Nanobody substitutions against an IrrE N-terminal-like domain-containing protein from Bacillota

Target sequence: MGDDIPKIVNRLIKKHGTNNPFDLCKCLGYTVLFCELPDCTNGFYQYVIRNNIIYINNDRSEREQHIICGHELGHGILHKKTNSIYLDTRTFFKTSTFETEADRFSAELLIREDVKNFEGLCIHRIAKILNVPERFVELKYQ

Starting nanobody (VHH): DVQLQASGGGSVQAGGSLRLSCVASQNLDDIPFMGWYRQVPGSQRERVALIFPGKIYYAGSVEGRFTISRDNAKNSIYLQMNNLKPEDSAVYYCRALLRGEYWGQGTQVTVSS

Predicted starting complex, target first:
Amino acid sequence: MGDDIPKIVNRLIKKHGTNNPFDLCKCLGYTVLFCELPDCTNGFYQYVIRNNIIYINNDRSEREQHIICGHELGHGILHKKTNSIYLDTRTFFKTSTFETEADRFSAELLIREDVKNFEGLCIHRIAKILNVPERFVELKYQ
Amino acid sequence: DVQLQASGGGSVQAGGSLRLSCVASQNLDDIPFMGWYRQVPGSQRERVALIFPGKIYYAGSVEGRFTISRDNAKNSIYLQMNNLKPEDSAVYYCRALLRGEYWGQGTQVTVSS
Repeated sequence: MGDDIPKIVNRLIKKHGTNNPFDLCKCLGYTVLFCELPDCTNGFYQYVIRNNIIYINNDRSEREQHIICGHELGHGILHKKTNSIYLDTRTFFKTSTFETEADRFSAELLIREDVKNFEGLCIHRIAKILNVPERFVELKYQ
Repeated sequence: DVQLQASGGGSVQAGGSLRLSCVASQNLDDIPFMGWYRQVPGSQRERVALIFPGKIYYAGSVEGRFTISRDNAKNSIYLQMNNLKPEDSAVYYCRALLRGEYWGQGTQVTVSS
């Protein structure tokens, strides 16, 4: 299951000419809404009446919102027509196959650099360079 | 195009109970995020209780005293408010997220000492 995610992401980027999750949402007809949500909630994905809708916590930084958008788009692509909620792992511990796959989708989308660019560097330094969570570095390069 | 009608507010003595209702104009199965907020004049609207797929959230100040629930057959969510305190006095609003953000009209809750 996880082995297909890099191929799916690569096809999307090639088809639409972008790895920006907001641009991809526009290309794919996804509605993206920024709204007030509890601090424990990063966002969620909703499929309703033939519409794909992504909700993003407006209390997150711009970079975090890109990460969240990629995660929710991952749900829309990989877990079609399923409503999902993305909890802030800093305040909740949550590990499901679906959430891990959505994180992997977002990591593949946002991290395009070859692992060879970071030879000899620890995960912490790679995450700092790429401005992503360490978990994303682990998912992309594991 | 979701319309929300809130009701059940009123006046009660401290320690009393009230039950708020919010009726949605669409099937609740299609509305994954609903909840209750409250506002005291001069303050920002604050979260009280929210219901999501697989998750219920309560503000710390109401946890253990308030219970949110939904009844899909009646297209309604409820807020059971027990052991009410004067600081719970506010206008209570229901909120839904469905292809947008929708609010009901408020219902006043007044708790006297």

The site considered here comprises target strand residues, including Cys35, Phe44, Gln46, Val48, Tyr55 and Ile85, and nearby loops, including the stretch from Glu36 to Thr41. All structures and binding outcomes below are predicted by computation, and none is measured.

Numbering is sequential along each chain and follows no antibody scheme. Every substitution is in the binder, and each mutant is compared with the parent, meaning the best design so far. The first parent is the starting nanobody, which has no reliable modelled placement on the target.

1. With the parent as the baseline, tyrosine 57 to leucine in CDR2 lowers predicted affinity. An aromatic ring and its hydroxyl give way to a smaller aliphatic group. Neither design docks convincingly, so contacts cannot explain the drop, and Tyr57 stays.

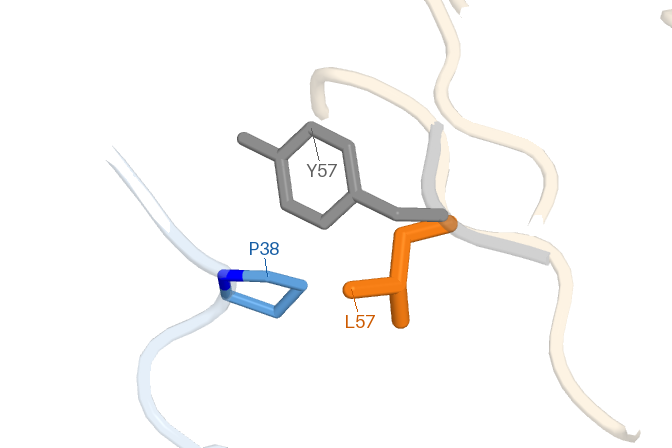
Tyrosine 57 to leucine near target Pro38, with the old binder laid onto the new pose, the old side chain in gray, the new in orange and target residues in blue. Only one of the repeated predictions is pictured each time, with dashes for its possible hydrogen bonds; a bond that most other predictions lack is treated as absent in the text.

2. For glycine 100 to alanine in CDR3, predicted binding suffers. The added methyl group restricts the backbone, but with both designs lacking a dependable pose, the cause is unclear. The parent is unchanged.

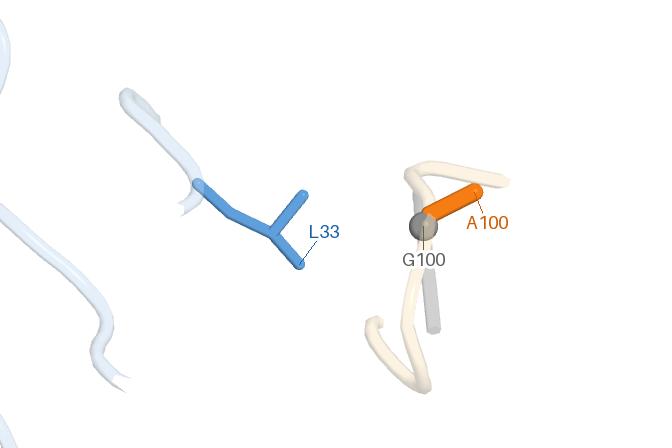
Glycine 100 to alanine, with target Leu33.

3. After proline 53 to methionine in CDR2, the binder likely binds much tighter. A credible complex now appears, with Met53 resting against target Asn83, Ser84 and Ile85. Its long, flexible, nonpolar side chain plausibly reaches a surface that proline cannot, and removing proline may also free the loop. This mutant becomes the parent.

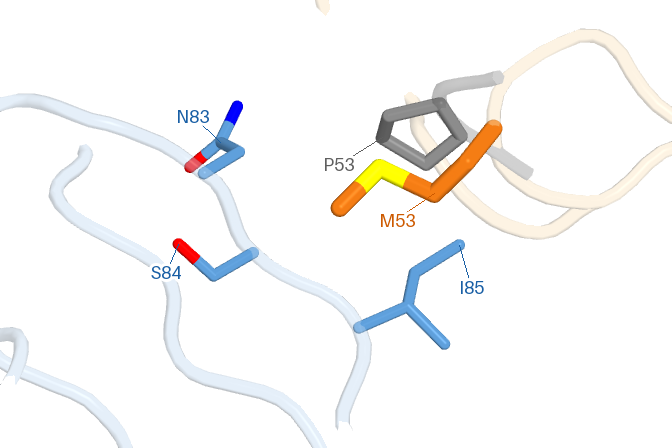
Proline 53 to methionine, with target Asn83, Ser84 and Ile85.

4. In the leucine 97 to glutamate mutant, the binder's modelled hold on the target is far weaker. Leu97, in CDR3, lies against target Phe44 and Tyr55, and with glutamate the binder no longer settles into a clear position. Burying a charge against these aromatic rings is probably costly. Leu97 stays.

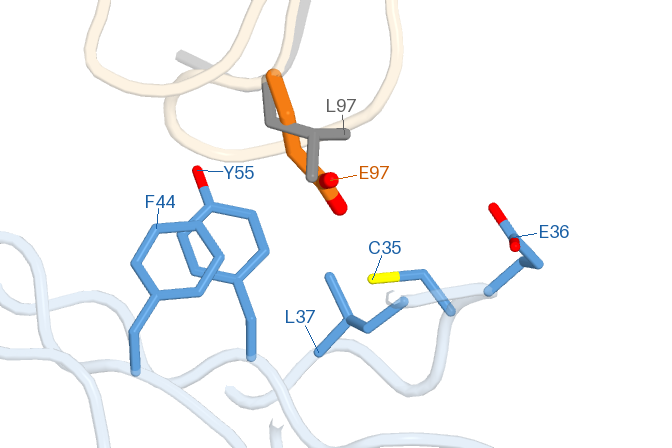
Leucine 97 to glutamate, laid onto the parent's pose, with target Cys35, Phe44 and Tyr55.

5. Together, phenylalanine 52 to isoleucine in CDR2 and arginine 99 to valine in CDR3 lower predicted affinity. Phe52 contacts target Thr41, Phe44 and Ile85, whereas Ile52 meets only Pro38. Val99 keeps the backbone hydrogen bond to target Tyr55 and contact with Ile53, but loses Gln46, Val48 and Ile49. Binder Gly100 also loses its bond to Tyr55. New packing by binder Pro32 on target Phe44 and Gln46 apparently fails to compensate, and neither substitution is kept.

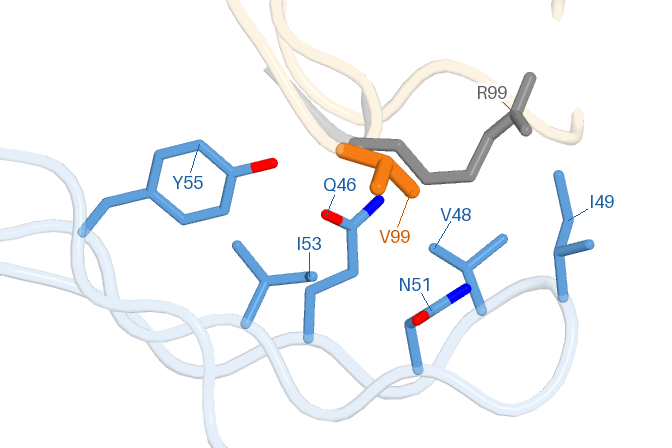
Arginine 99 to valine, with target Gln46, Val48, Ile49, Ile53 and Tyr55.

6. With proline 32 to tyrosine in CDR1 and leucine 97 to threonine, predicted binding suffers badly. In the parent, Pro32 only grazes target Phe44 and Gln46, while the mutant has no trustworthy pose. A bulky tyrosine could crowd the interface, or the short, polar threonine could leave target Phe44 and Tyr55 uncovered. Both are dropped.

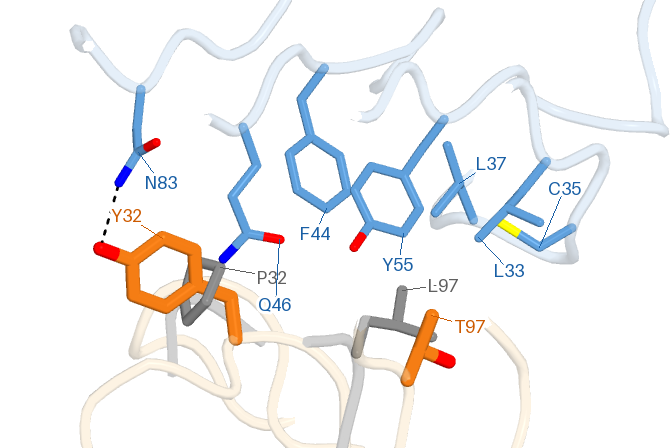
Proline 32 to tyrosine and leucine 97 to threonine, with target Phe44, Gln46 and Tyr55.

7. After leucine 97 to alanine and glycine 100 to alanine, the binder likely binds far more loosely. The parent's Leu97 packing and its Gly100 backbone bond to target Tyr55 give way to an uncertain placement. Alanine may be too small to fill leucine's space, although this pair does not isolate that effect. The parent stands.

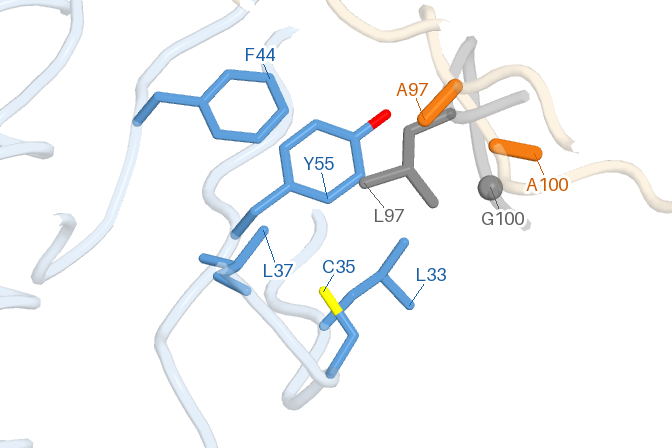
Leucine 97 and glycine 100 each to alanine, laid onto the parent's pose, with target Leu33, Phe44 and Tyr55.

8. In the arginine 99 to glycine mutant, the predicted hold is stronger. Arginine's packing on target Val48, Ile49 and Ile53 disappears, but the backbone hydrogen bonds to Gln46 and Tyr55 persist, and binder Leu97 adds its own to Gln46. The backbone seems to be what counts here, and glycine may let it settle against the target strands. This is the new parent.

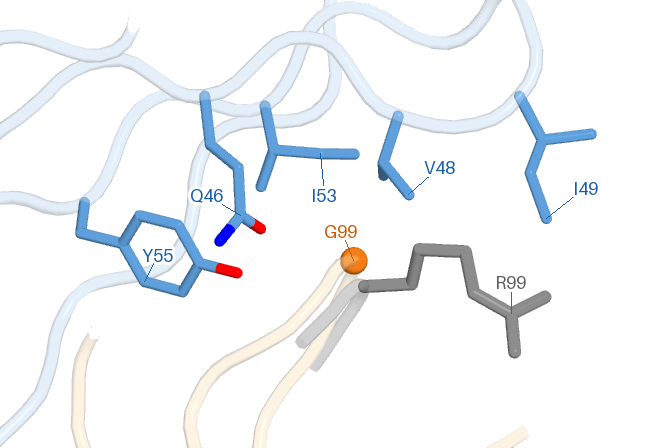
Arginine 99 to glycine, with target Gln46, Val48, Ile49, Ile53 and Tyr55.

9. Against that baseline, phenylalanine 52 to leucine with glycine 100 to alanine raises predicted affinity. Leu52 keeps the nonpolar contacts with target Phe44 and Ile85 but lets go of Thr41. Ala100 loses the backbone bond to target Tyr55 and just brushes Leu33.

Contacts also shift from CDR3 to CDR1. Binder Leu97 and Gly99 lose their bonds to target Gln46, and binder Leu98 its packing on Val48. Binder Asp30 takes over both partners, and Pro32 packs against target Phe44. Both substitutions are carried forward, though neither can be credited alone.

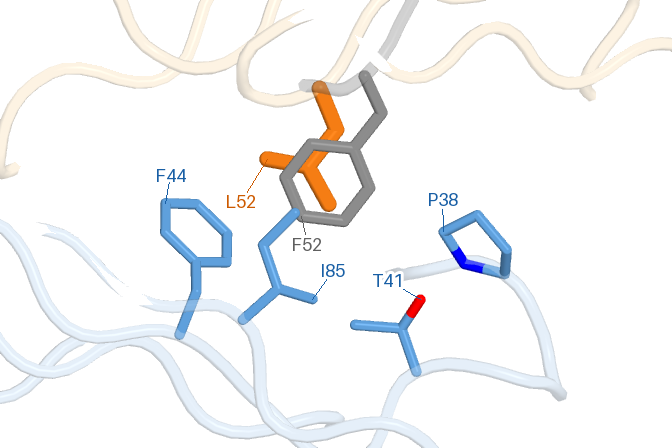
Phenylalanine 52 to leucine, with target Pro38, Thr41, Phe44 and Ile85.

10. For leucine 98 to asparagine in CDR3, predicted binding is essentially unaffected. Leu98 only skims target Gln46, Val48 and Tyr55. The asparagine amide hydrogen-bonds to Gln46, but binder Asp30 loses contact with target Val48, so gain and loss may cancel. Leu98 is retained.

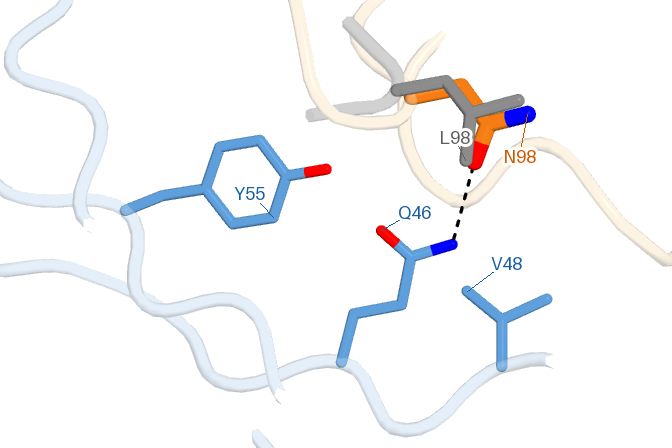
Leucine 98 to asparagine, with target Gln46, Val48 and Tyr55.

11. After glycine 99 to aspartate, the binder likely binds much more loosely. Position 99 loses its backbone bond to target Tyr55 and makes only glancing contact with Thr31, Leu33 and Ile53. Although binder Leu98 picks up a backbone bond to Tyr55 and packing on Val48, a carboxylate probably suits this largely nonpolar surface poorly. Gly99 stays.

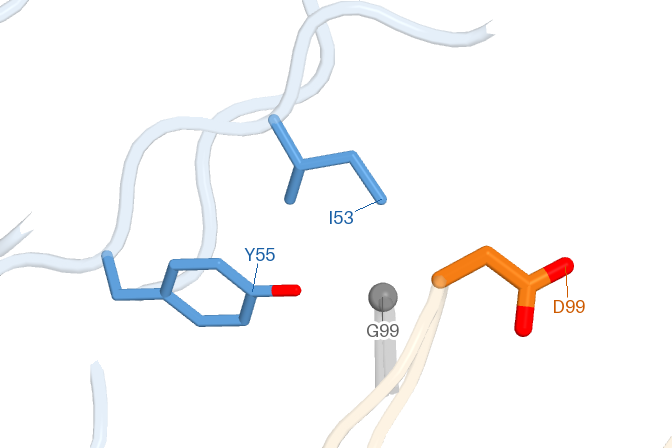
Glycine 99 to aspartate, with target Ile53 and Tyr55.

12. In the mutant combining leucine 98 to serine and glycine 99 to leucine, the modelled hold is weaker. Ser98 hydrogen-bonds to target Gln46, and Leu99 keeps the Tyr55 backbone bond while adding contacts with Val48, Asn51 and Ile53. However, binder Leu97 comes away from target Cys35, suggesting that the loop is displaced. Neither substitution is adopted.

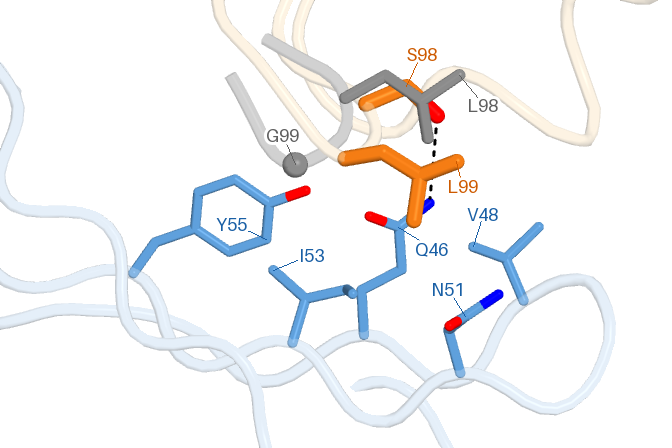
Leucine 98 to serine and glycine 99 to leucine, with target Gln46, Val48, Asn51, Ile53 and Tyr55.

13. Tyrosine 57 to glutamine keeps predicted affinity near the parent's baseline. Tyr57 lies against target Pro38 and Cys40 and hydrogen-bonds to Thr41, while Gln57 keeps only Pro38. The lost contacts therefore appear dispensable in this parent, which remains in place.

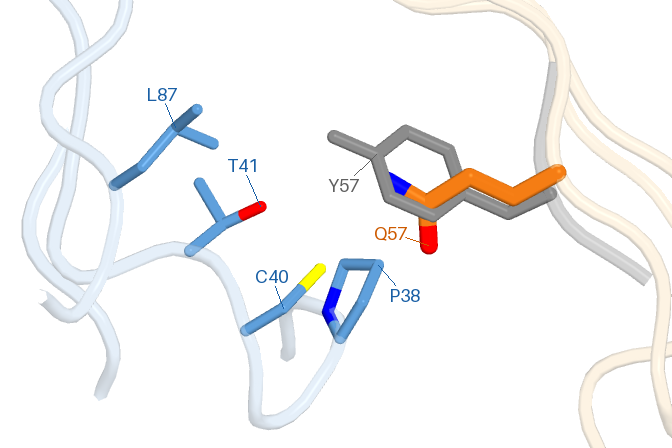
Tyrosine 57 to glutamine, with target Pro38, Cys40 and Thr41.

14. With arginine 95 to proline and leucine 98 to isoleucine, both in CDR3, predicted binding suffers severely. In the parent, Arg95 packs against target Glu36, forms a salt bridge with it and hydrogen-bonds to its backbone. The mutant cannot be placed reliably. Proline removes the charge and may distort the base of the loop, though isoleucine could also contribute. Both are discarded.

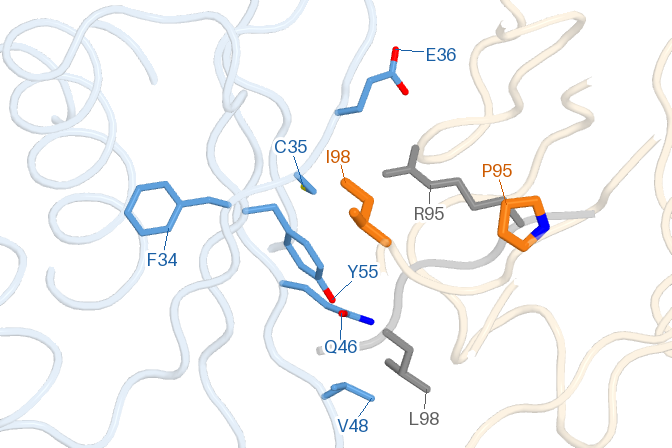
Arginine 95 to proline and leucine 98 to isoleucine, laid onto the parent's pose, with target Glu36, Gln46 and Tyr55.

15. After leucine 97 to glutamine, the binder likely binds far more loosely. Gln97 touches target Cys35 and Tyr55 just as Leu97 does, so its partners do not explain the loss. Burying a polar amide is a plausible cost, consistent with the glutamate mutant. Leu97 stays.

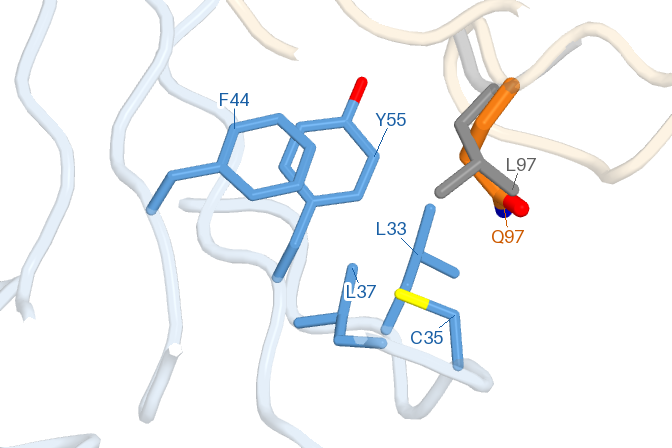
Leucine 97 to glutamine, with target Cys35, Phe44 and Tyr55.

16. In the arginine 95 to lysine mutant, the predicted hold is about the same. Lysine keeps the positive charge but only just reaches target Glu36, losing the salt bridge and hydrogen bond. Those specific interactions seem not to be essential. The parent keeps Arg95.

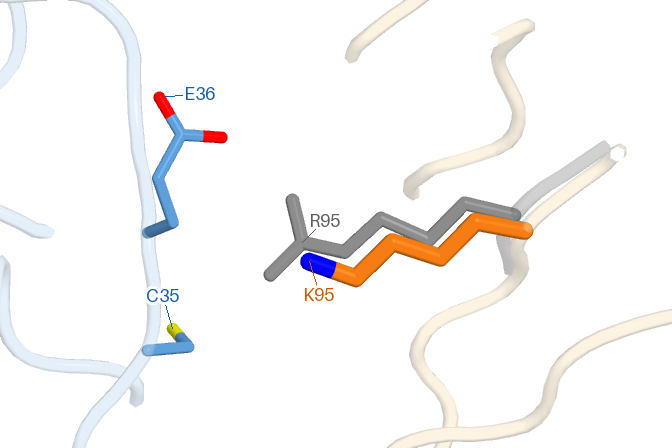
Arginine 95 to lysine, with target Cys35 and Glu36.

17. Relative to the parent, leucine 52 to histidine with leucine 98 to methionine sharply lowers predicted affinity. His52 keeps target Phe44 but loses Ile85, while Met98, like leucine, makes only light contacts around target Gln46, Val48 and Tyr55. A polar ring at a nonpolar patch is the likelier cause, though it is not tested alone. Neither is kept.

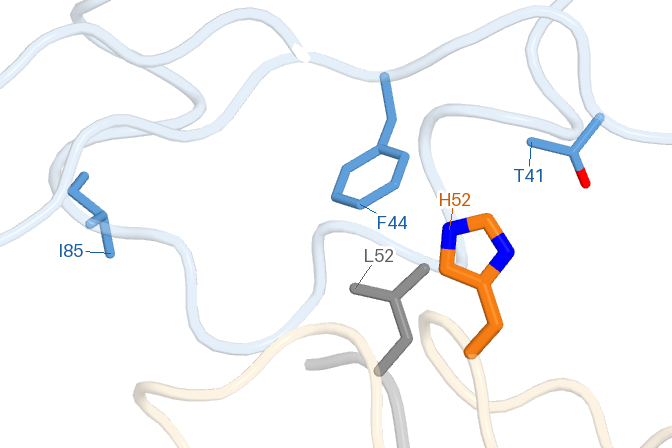
Leucine 52 to histidine, with target Thr41, Phe44 and Ile85.

The best design overall is mutant 9, predicted to bind far better than the start and with a confidently modelled interface. It carries proline 53 to methionine, arginine 99 to glycine, phenylalanine 52 to leucine and glycine 100 to alanine.

Final sequence: DVQLQASGGGSVQAGGSLRLSCVASQNLDDIPFMGWYRQVPGSQRERVALILMGKIYYAGSVEGRFTISRDNAKNSIYLQMNNLKPEDSAVYYCRALLGAEYWGQGTQVTVSS

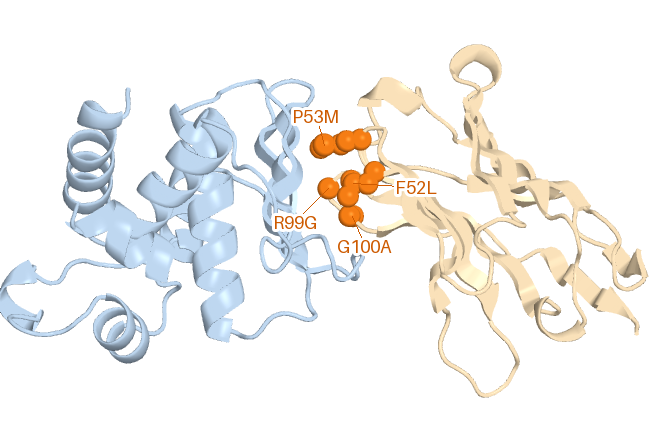
The whole final complex, with the target in pale blue, the binder in pale orange and side chains that differ from the start as orange spheres.

The predictions favor a binder that covers the target's strands with nonpolar side chains. Binder Met53 and Leu52 share target Phe44 and Ile85, and Met53 brings the clearest single gain. Binder Leu97 sits on target Cys35 and Tyr55, and every mutant replacing it fares far worse. At binder position 99, glycine is favored, with its backbone bonded to target Tyr55. In CDR1, Asp30 and Pro32 cover target Gln46, Val48 and Phe44.

Target Glu36 pairs with binder Arg95 and the framework residues Tyr37 and Arg47, while binder Leu50 and Tyr57 meet target Pro38. There is some latitude, since lysine at binder position 95, glutamine at 57 and asparagine at 98 are each predicted to be tolerated. The predictions argue against polar or charged residues at 97 and aspartate at 99. Less certainly, because they appear only in pairs, they also disfavor small residues at 97, histidine at 52 and proline at 95.